The starting design is a 73-residue minibinder that lays its first strand alongside a strand of its target, an intracellular protease 1 domain protein from Actinomycetes.

Target sequence: MLPGGTGNADALRLDEAAVEIVKKHVEAGRPLGVICHGGWILTDADVLKGRTLTSFPSLKTDLRNAGATWVDEEVHVDEGLVSSRTPDDLPAFNAKIVEEFAEGKH

Starting binder sequence: QNFDEAPALIVYGYAESEEDYFAILSAVSKDRPPSIKPYDEEKVKSPKGKRMLKKFVDEAMEVAKEVQKKLRQ

Here is the predicted structure of the unmutated complex.
């Protein structure tokens, strides 16, 4: 049995079409939200250099290694990139998502 | 023109349990039905994991409807 089992290969992160769509969104400055472990896909899309975000705390080192600044905040907004840490942050995350995405200014 | 109005994206991830993993890719646009695509949901076994999956799916649907409603205004 391999360490971490087959579940370590997050199916979303292995979906090349999803990774490409995320990459194009971030590069175009379009709004993107990630919460909890959702931020892992941003390392695969290679779009984190110079960005600031939060996440579930266990992702901190991964995001930093991909070039990001990690912060411990309920919600963080970095030029259209909205991020949050845990399911408890969902109310704040969702409110910020609606605000940022509905403006359509970016 | 319409192609330039690519959907807004939201990525939800859950991996707090070694035995329960899922992610959700949500895409919301002005004129198309929201797309909510779960990944690895069939691997979620525990009662807590199943409750969390439902919570994230329900929240993703509600946010997608709200965003789309505001985009149409």
């Amino acid at each position: 049995m391999l360490p971490g089992g087959t579940g370590n290969a997050d199916a979303l992160r292995l979906d090349e079409a999803a990774v490409e769509i995320v990459k194009k969104h971030v590069e175009a400055g379009r709004p993107l939200g990630v919460i909890c472990h959702g931020g892992w896909i941003l390392t695969d899309a290679d779009v984190l250099k110079g960005r600031t975000l939060t996440s579930f705390p266990s992702l901190k080192t991964d995001l930093r290694n991909a070039g990001a600044t990690w912060v411990d905040e309920e919600v963080h907004v970095d030029e259209g990139l909205v991020s949050s840490r845990t399911p408890d942050d969902l109310p704040a995350f969702n409110a910020k998502i609606v605000e940022e995405f509905a403006e359509g200014k970016h | 023109q319409n192609f330039d109005e690519a959907p807004a994206l939201i990525v939800y991830g859950y991996a707090e349990s070694e035995e329960d993993y899922f992610a959700i890719l949500s895409a919301v646009s002005k004129d198309r039905p929201p797309s909510i695509k779960p990944y690895d949901e069939e691997k979620v076994k525990s009662p807590k994991g199943k409750r969390m999956l439902k919570k994230f799916v329900d929240e993703a649907m509600e946010v997608a409807k709200e965003v789309q409603k505001k985009l149409r205004q």

Binder Leu9, Val11 and Gly13 make backbone hydrogen bonds along target Gly33, Ile35 and His37. On one side of this pairing, the binder's helix runs along the target's helical surface from Pro87 to Ala102. On the other, binder Lys37 and Tyr39 meet target Asp15. All structures here are models, and every effect on binding is computed from them rather than measured. Each candidate is compared with the baseline, the best design up to that point.

## Binder Leu9 and Asp40

Changing leucine 9 to phenylalanine and aspartate 40 to tyrosine is strongly disfavored by the calculation. In the baseline, Leu9 nestles among target Ile21, Val22, His25 and Leu32, while the binder's loop residue Asp40 hydrogen-bonds to the backbone of target Ala11. The candidate cannot be placed reliably, so its contacts are unknown. Either new ring may be too bulky for its site.

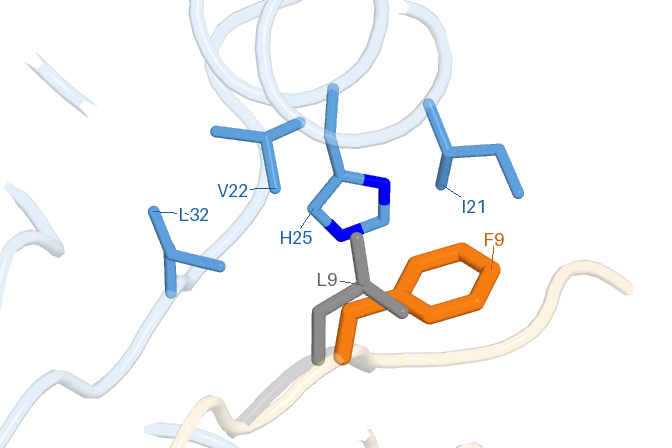
Leucine 9 to phenylalanine, with the old side chain in gray, the new one in orange, and target Ile21, Val22, His25 and Leu32 in blue. Dashes in these pictures mark polar contacts in a single prediction; the discussion ignores those that don't recur across predictions.

## Binder Leu25 and Glu59

With leucine 25 to asparagine and glutamate 59 to arginine, the candidate is expected to be a much weaker binder. Glu59, on the binder's helix, rests against target Leu90 and hydrogen-bonds to Asn94, whereas Leu25, in its second strand, only grazes the target. Again no trustworthy arrangement emerges. Arginine might disrupt the hydrogen bond, or asparagine might destabilize the strand.

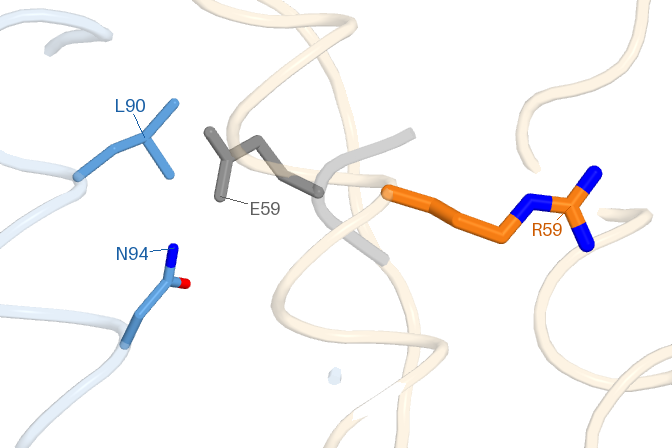
Glutamate 59 to arginine, beside target Leu90 and Asn94.

## Binder Phe56 and Glu59

The calculation favors phenylalanine 56 to methionine together with glutamate 59 to serine, and this candidate becomes the baseline. Methionine keeps the ring's contact with target Pro87 but gives up Leu90. Serine, like glutamate, touches target Leu90 and hydrogen-bonds to Asn94. Slimmer side chains may let the helix settle more comfortably, though neither replacement can be credited alone.

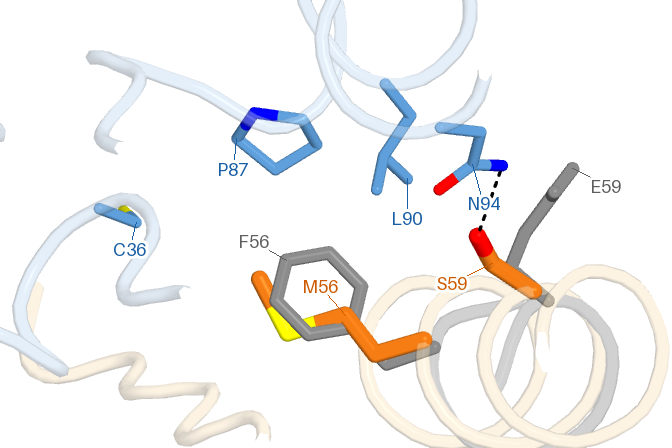
Phenylalanine 56 to methionine and glutamate 59 to serine, with target Cys36, Pro87, Leu90 and Asn94.

## Binder Ala15

Alanine 15 to glycine is expected to give a weaker binder. The backbone hydrogen bond to target His37 survives, but removing the methyl group ends the packing against His37 and Trp40. Farther along the strand, binder Leu9 loses its backbone bond to target Pro31. Lost packing and a more flexible strand probably both contribute.

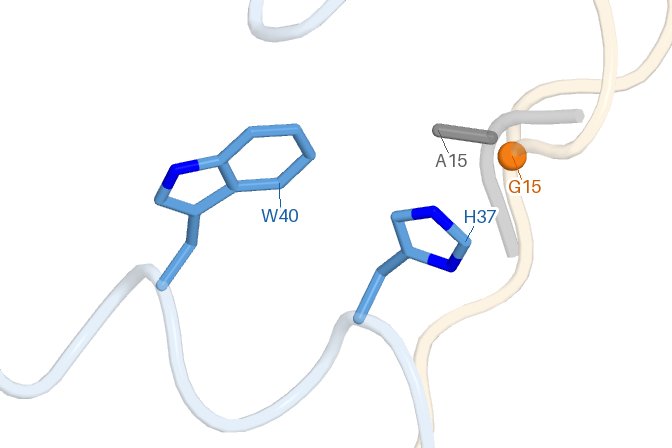
Alanine 15 to glycine, next to target His37 and Trp40.

## Binder Leu25 and Lys55

Leucine 25 to arginine with lysine 55 to glutamate is heavily disfavored by the calculation. Arginine reaches target Ala18, but glutamate largely withdraws from target Pro87 and Leu90, where the lysine lay. Binder Val11 also loses target Val34. A negative charge near target Asp88 could be to blame, as could another polar substitute for the binder's Leu25.

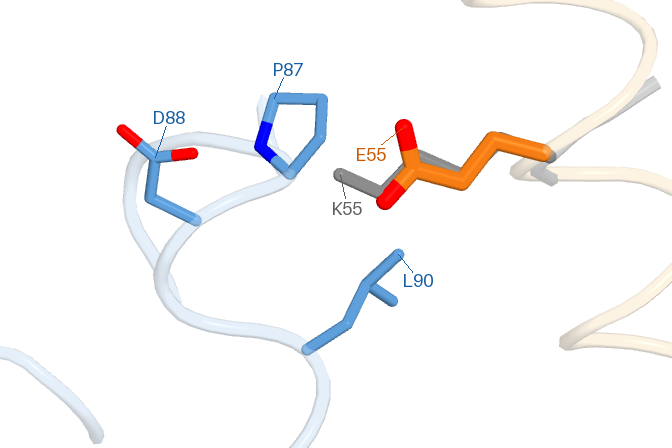
Lysine 55 to glutamate, near target Pro87, Asp88 and Leu90.

## Binder Leu9 and Met52

Leucine 9 to threonine and methionine 52 to tyrosine leave predicted binding about the same, so neither is kept. Threonine preserves the strand pairing and trades contact with target Val22 for a hydrogen bond to His25. Tyrosine stays on target Pro87 and, along with binder Met56, picks up target Cys36, while binder Lys55 loses target Leu90. The gains and losses may simply cancel.

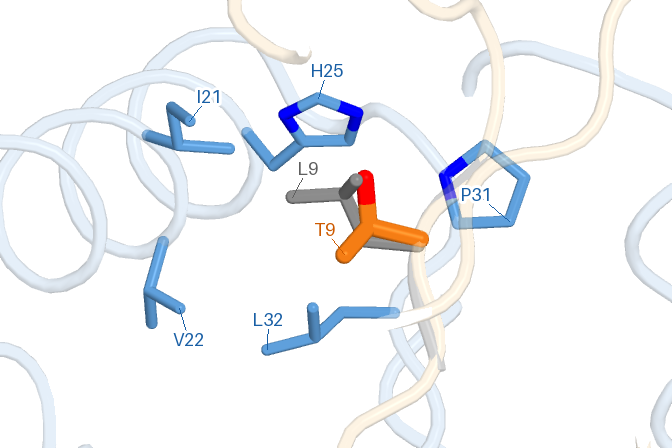
Leucine 9 to threonine, among target Ile21, Val22, His25, Pro31 and Leu32.

## Binder Lys70

The candidate carrying lysine 70 to threonine is expected to be a weaker binder. Lysine's long chain spans target Val98 and Ala102, while threonine reaches only Ala102. Binder Ile10 also parts from target Ile97. The lysine's value seems to lie in its hydrocarbon stem, and threonine is generally less suited to a helix.

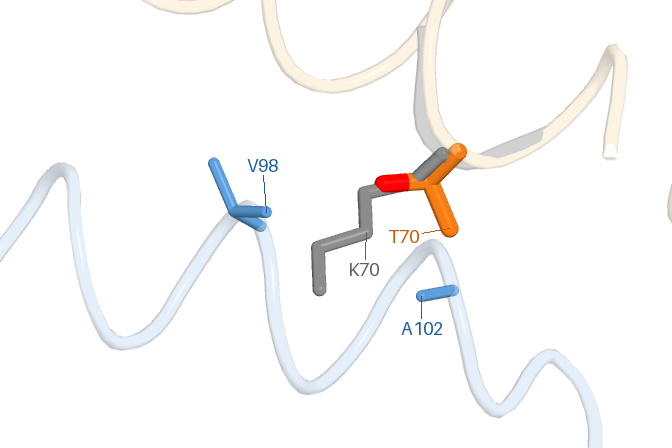
Lysine 70 to threonine, opposite target Val98 and Ala102.

## Binder Ala8

Alanine 8 to glycine is favored by the calculation and is carried forward. Alanine, in the loop before the first strand, leans on target Phe101, which glycine only brushes. Binder Val28 now meets that ring instead, although binder Val11 loses target Val34. Removing the methyl group may make room for Val28 or ease the backbone's entry into the strand.

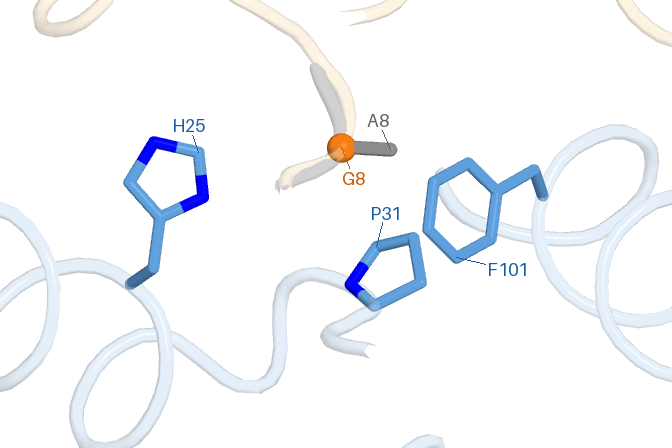
Alanine 8 to glycine, with target His25, Pro31 and Phe101.

## Binder Val63

The calculation disfavors valine 63 to alanine. Valine projects from the helix onto target Asn94 and Ile97, and alanine scarcely reaches either. Contacts appear elsewhere, including binder Leu9 with target Leu32 and binder Val11 with target Val34, but apparently they do not make up for the gap between the helices.

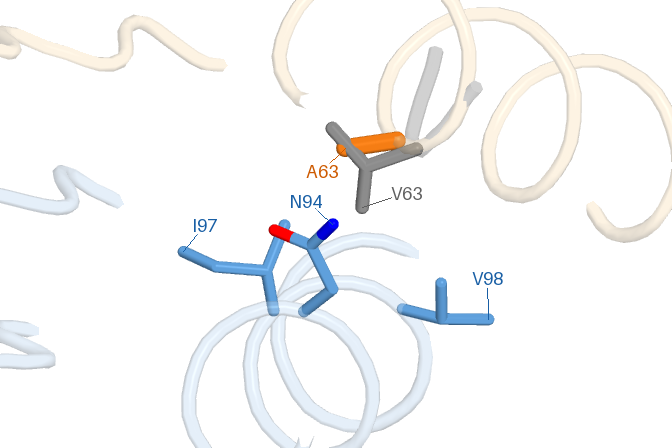
Valine 63 to alanine, facing target Asn94, Ile97 and Val98.

## Binder Ile10 and Leu71

Combining isoleucine 10 to threonine with leucine 71 to isoleucine is expected to weaken binding. In the paired strand, threonine keeps target Gly33 and Phe93 but loses Ile97 and Phe101. Near the helix end, the new isoleucine slips back from target Ala102. Despite added contacts from neighboring strand residues, poorer coverage of this hydrophobic surface is a likely cost, and either replacement could contribute.

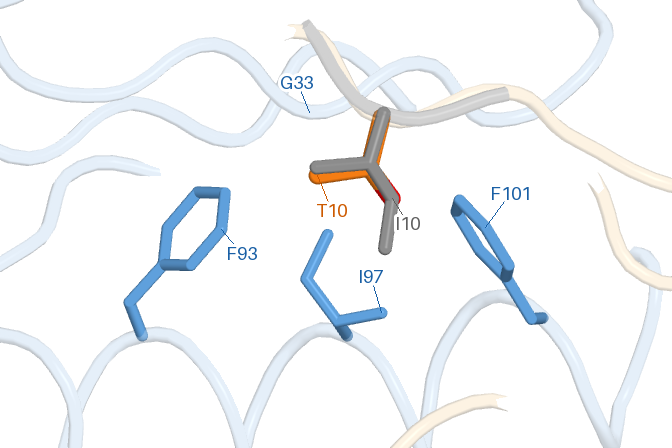
Isoleucine 10 to threonine, against target Gly33, Phe93, Ile97 and Phe101.

## Binder Val11 and Tyr39

Valine 11 to leucine plus tyrosine 39 to alanine is disfavored by the calculation. Leucine retains the backbone pairing and, while losing target Gly38, extends to Val22, Leu32 and Leu42. In the third strand, alanine forfeits tyrosine's packing against target Ala11, Leu12 and Asp15, and its hydrogen bond to Asp15. That loss plausibly dominates, leaving leucine's own effect unknown.

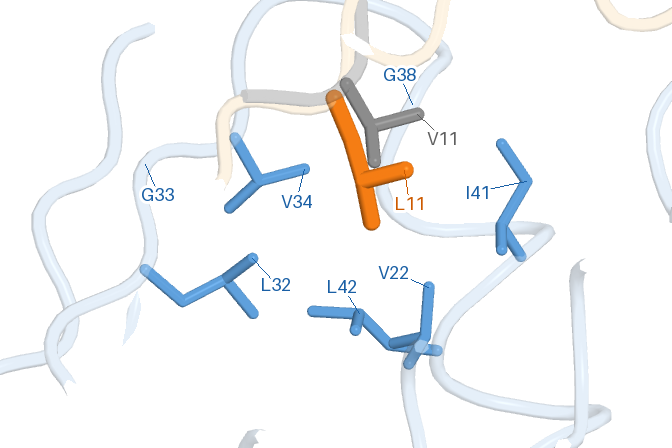
Valine 11 to leucine, with target residues including Val22, Leu32, Val34, Ile41 and Leu42.

## Binder Glu18

Glutamate 18 to glutamine makes little difference to the calculation, and the baseline stands. This loop glutamate has no persistent partner on the target, and glutamine merely skims target Thr6. Binder Asp40 gains contact with target Ala11 without evident benefit. The charge at this peripheral position appears unimportant.

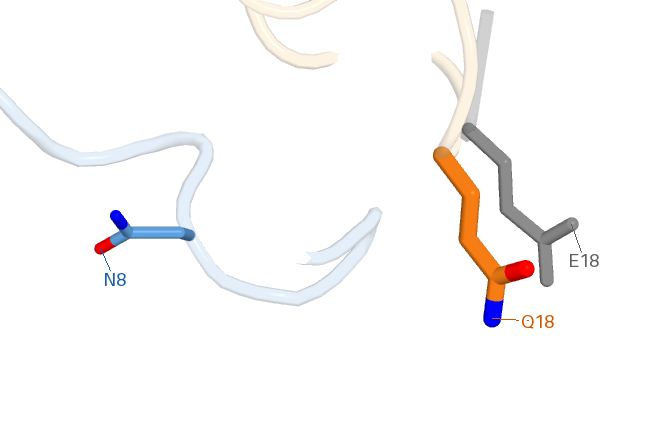
Glutamate 18 to glutamine, near target Asn8.

## Binder Asp4

With aspartate 4 to glutamate, the candidate is expected to bind about as well as the baseline and is not adopted. Both loop residues lie against target Ile21 and make a backbone hydrogen bond to Arg30. An extra methylene preserves the charge and need not disturb a backbone interaction, which may explain the indifference.

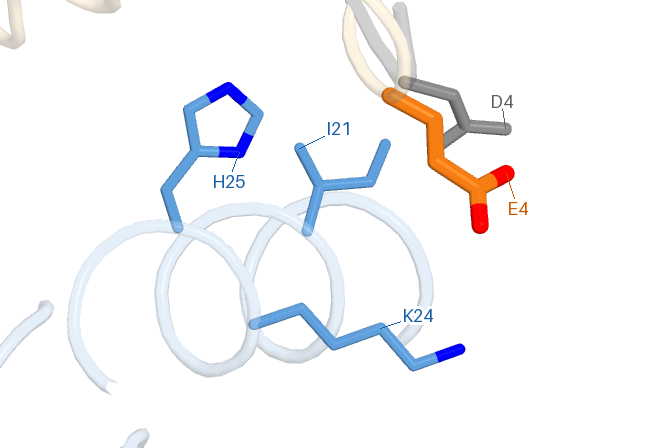
Aspartate 4 to glutamate, beside target Ile21, Lys24 and His25.

## Binder Ala15 and Val28

Alanine 15 to threonine with valine 28 to phenylalanine is expected to make a stronger binder, and both enter the baseline. Threonine keeps the backbone bond and packing with target His37 but loses Trp40. Phenylalanine, like the loop valine before it, contacts target Phe101. No new partner accounts for the gain. Ring-against-ring packing may be better, but the two replacements are not tested separately.

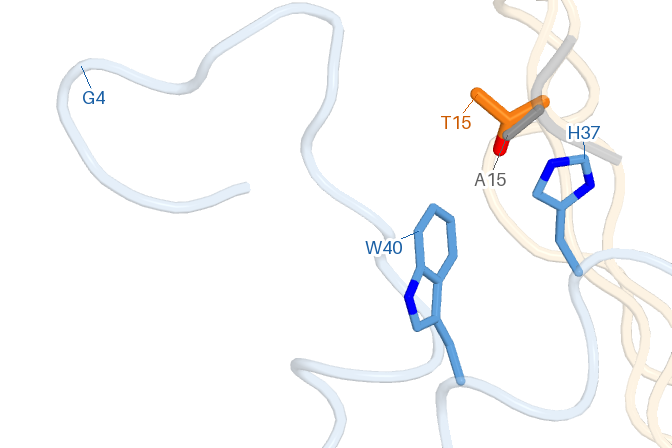
Alanine 15 to threonine, with target Gly4, His37 and Trp40.

## Binder Ile10 and Tyr39

The calculation strongly disfavors isoleucine 10 to methionine paired with tyrosine 39 to glutamine. Methionine holds on to target Ile97 but loses Gly33, Phe93 and Phe101, suggesting that shape matters here as well as hydrophobicity. Glutamine finds no lasting contact where tyrosine engaged target Ala11, Leu12 and Asp15. Stripping both flanks of the strand pairing could explain the large penalty.

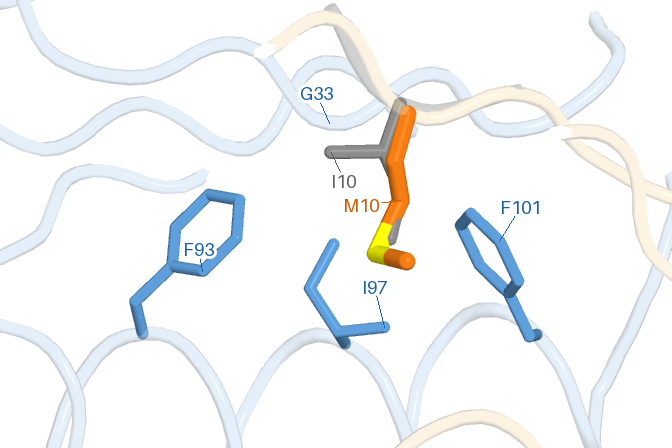
Isoleucine 10 to methionine, among target Gly33, Phe93, Ile97 and Phe101.

## Binder Ser59 and Leu71

Taking serine 59 to threonine and leucine 71 to threonine is expected to produce a far weaker binder. Position 59 loses its hydrogen bond to target Asn94 and most of its contact with Leu90, and binder Lys55 leaves target Pro87. Position 71 still touches target Ala102. The contacts point toward position 59, although adding two beta-branched residues could also strain the helix.

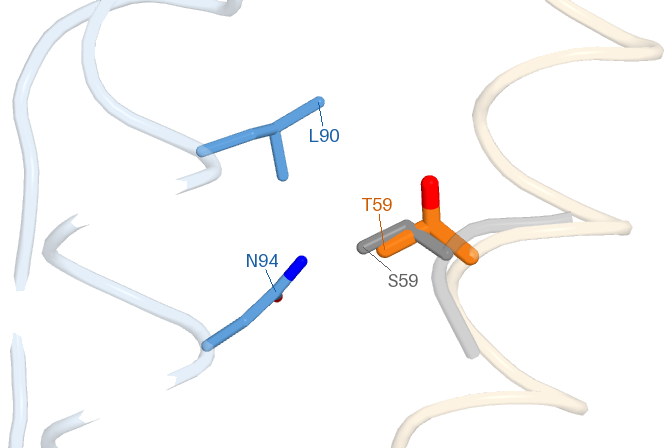
Serine 59 to threonine, next to target Leu90 and Asn94.

## Binder Leu9 and Tyr21

Leucine 9 to histidine with tyrosine 21 to leucine is sharply disfavored by the calculation. Histidine retains the strand pairing and contact with target His25, adding a hydrogen bond to it and packing against Ile21. Binder Phe3 meanwhile loses that same isoleucine. Binder position 21, in the second strand, hardly meets the target before or after. These contacts do not explain so large a drop.

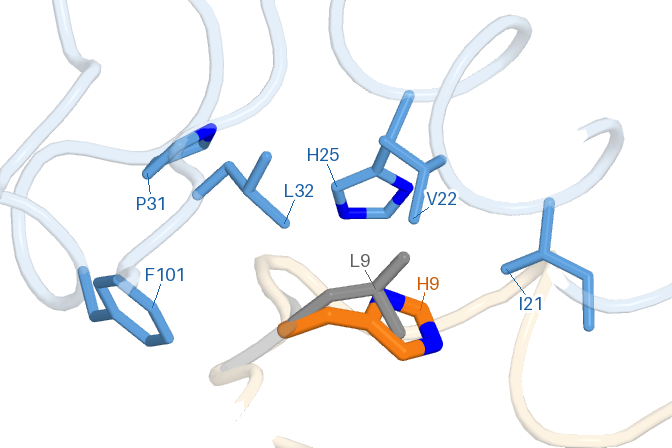
Leucine 9 to histidine, with target residues including Ile21, Val22, His25 and Pro31.

## What the target asks of a binder

The best design carries alanine 8 to glycine, alanine 15 to threonine, valine 28 to phenylalanine, phenylalanine 56 to methionine and glutamate 59 to serine. Its interface is modelled with confidence, and it is expected to be a much stronger binder than the starting design.

Final binder sequence: QNFDEAPGLIVYGYTESEEDYFAILSAFSKDRPPSIKPYDEEKVKSPKGKRMLKKMVDSAMEVAKEVQKKLRQ

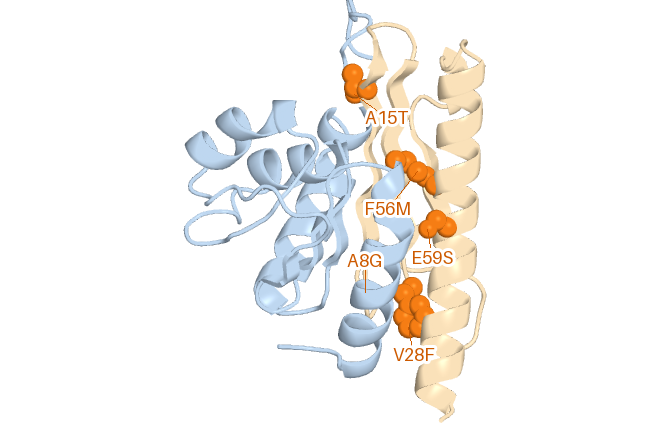
The final complex, with the target in pale blue, the binder in pale orange and side chains that differ from the start as orange spheres.

The predictions favor a binder strand whose positions 9, 11 and 13 pair with the target backbone from Pro31 to His37. On that strand, they favor isoleucine at 10 against target Phe93, Ile97 and Phe101, and a small side chain, rather than glycine, at 15 against target His37. Glycine is preferred to alanine at binder position 8, with a hydrophobic residue at 28 covering target Phe101. Across the pairing, the favored designs keep binder Tyr39 and the Lys37 salt bridge at target Asp15.

Along the binder's helix, the predictions favor methionine at 56 together with serine at 59, which hydrogen-bonds to target Asn94. The best design also retains binder Lys55, salt-bridged to target Asp88. Binder positions 63 and 70 appear to need the reach of valine and lysine, since shortening either alone is disfavored.

The remaining cautions come from paired replacements and are less certain. The predictions favor avoiding rings at binder position 9, polar residues at 25, a negative charge at 55, arginine or threonine at 59 and beta-branched residues at 71, and leaving the binder's Ile10 and Tyr39 in place.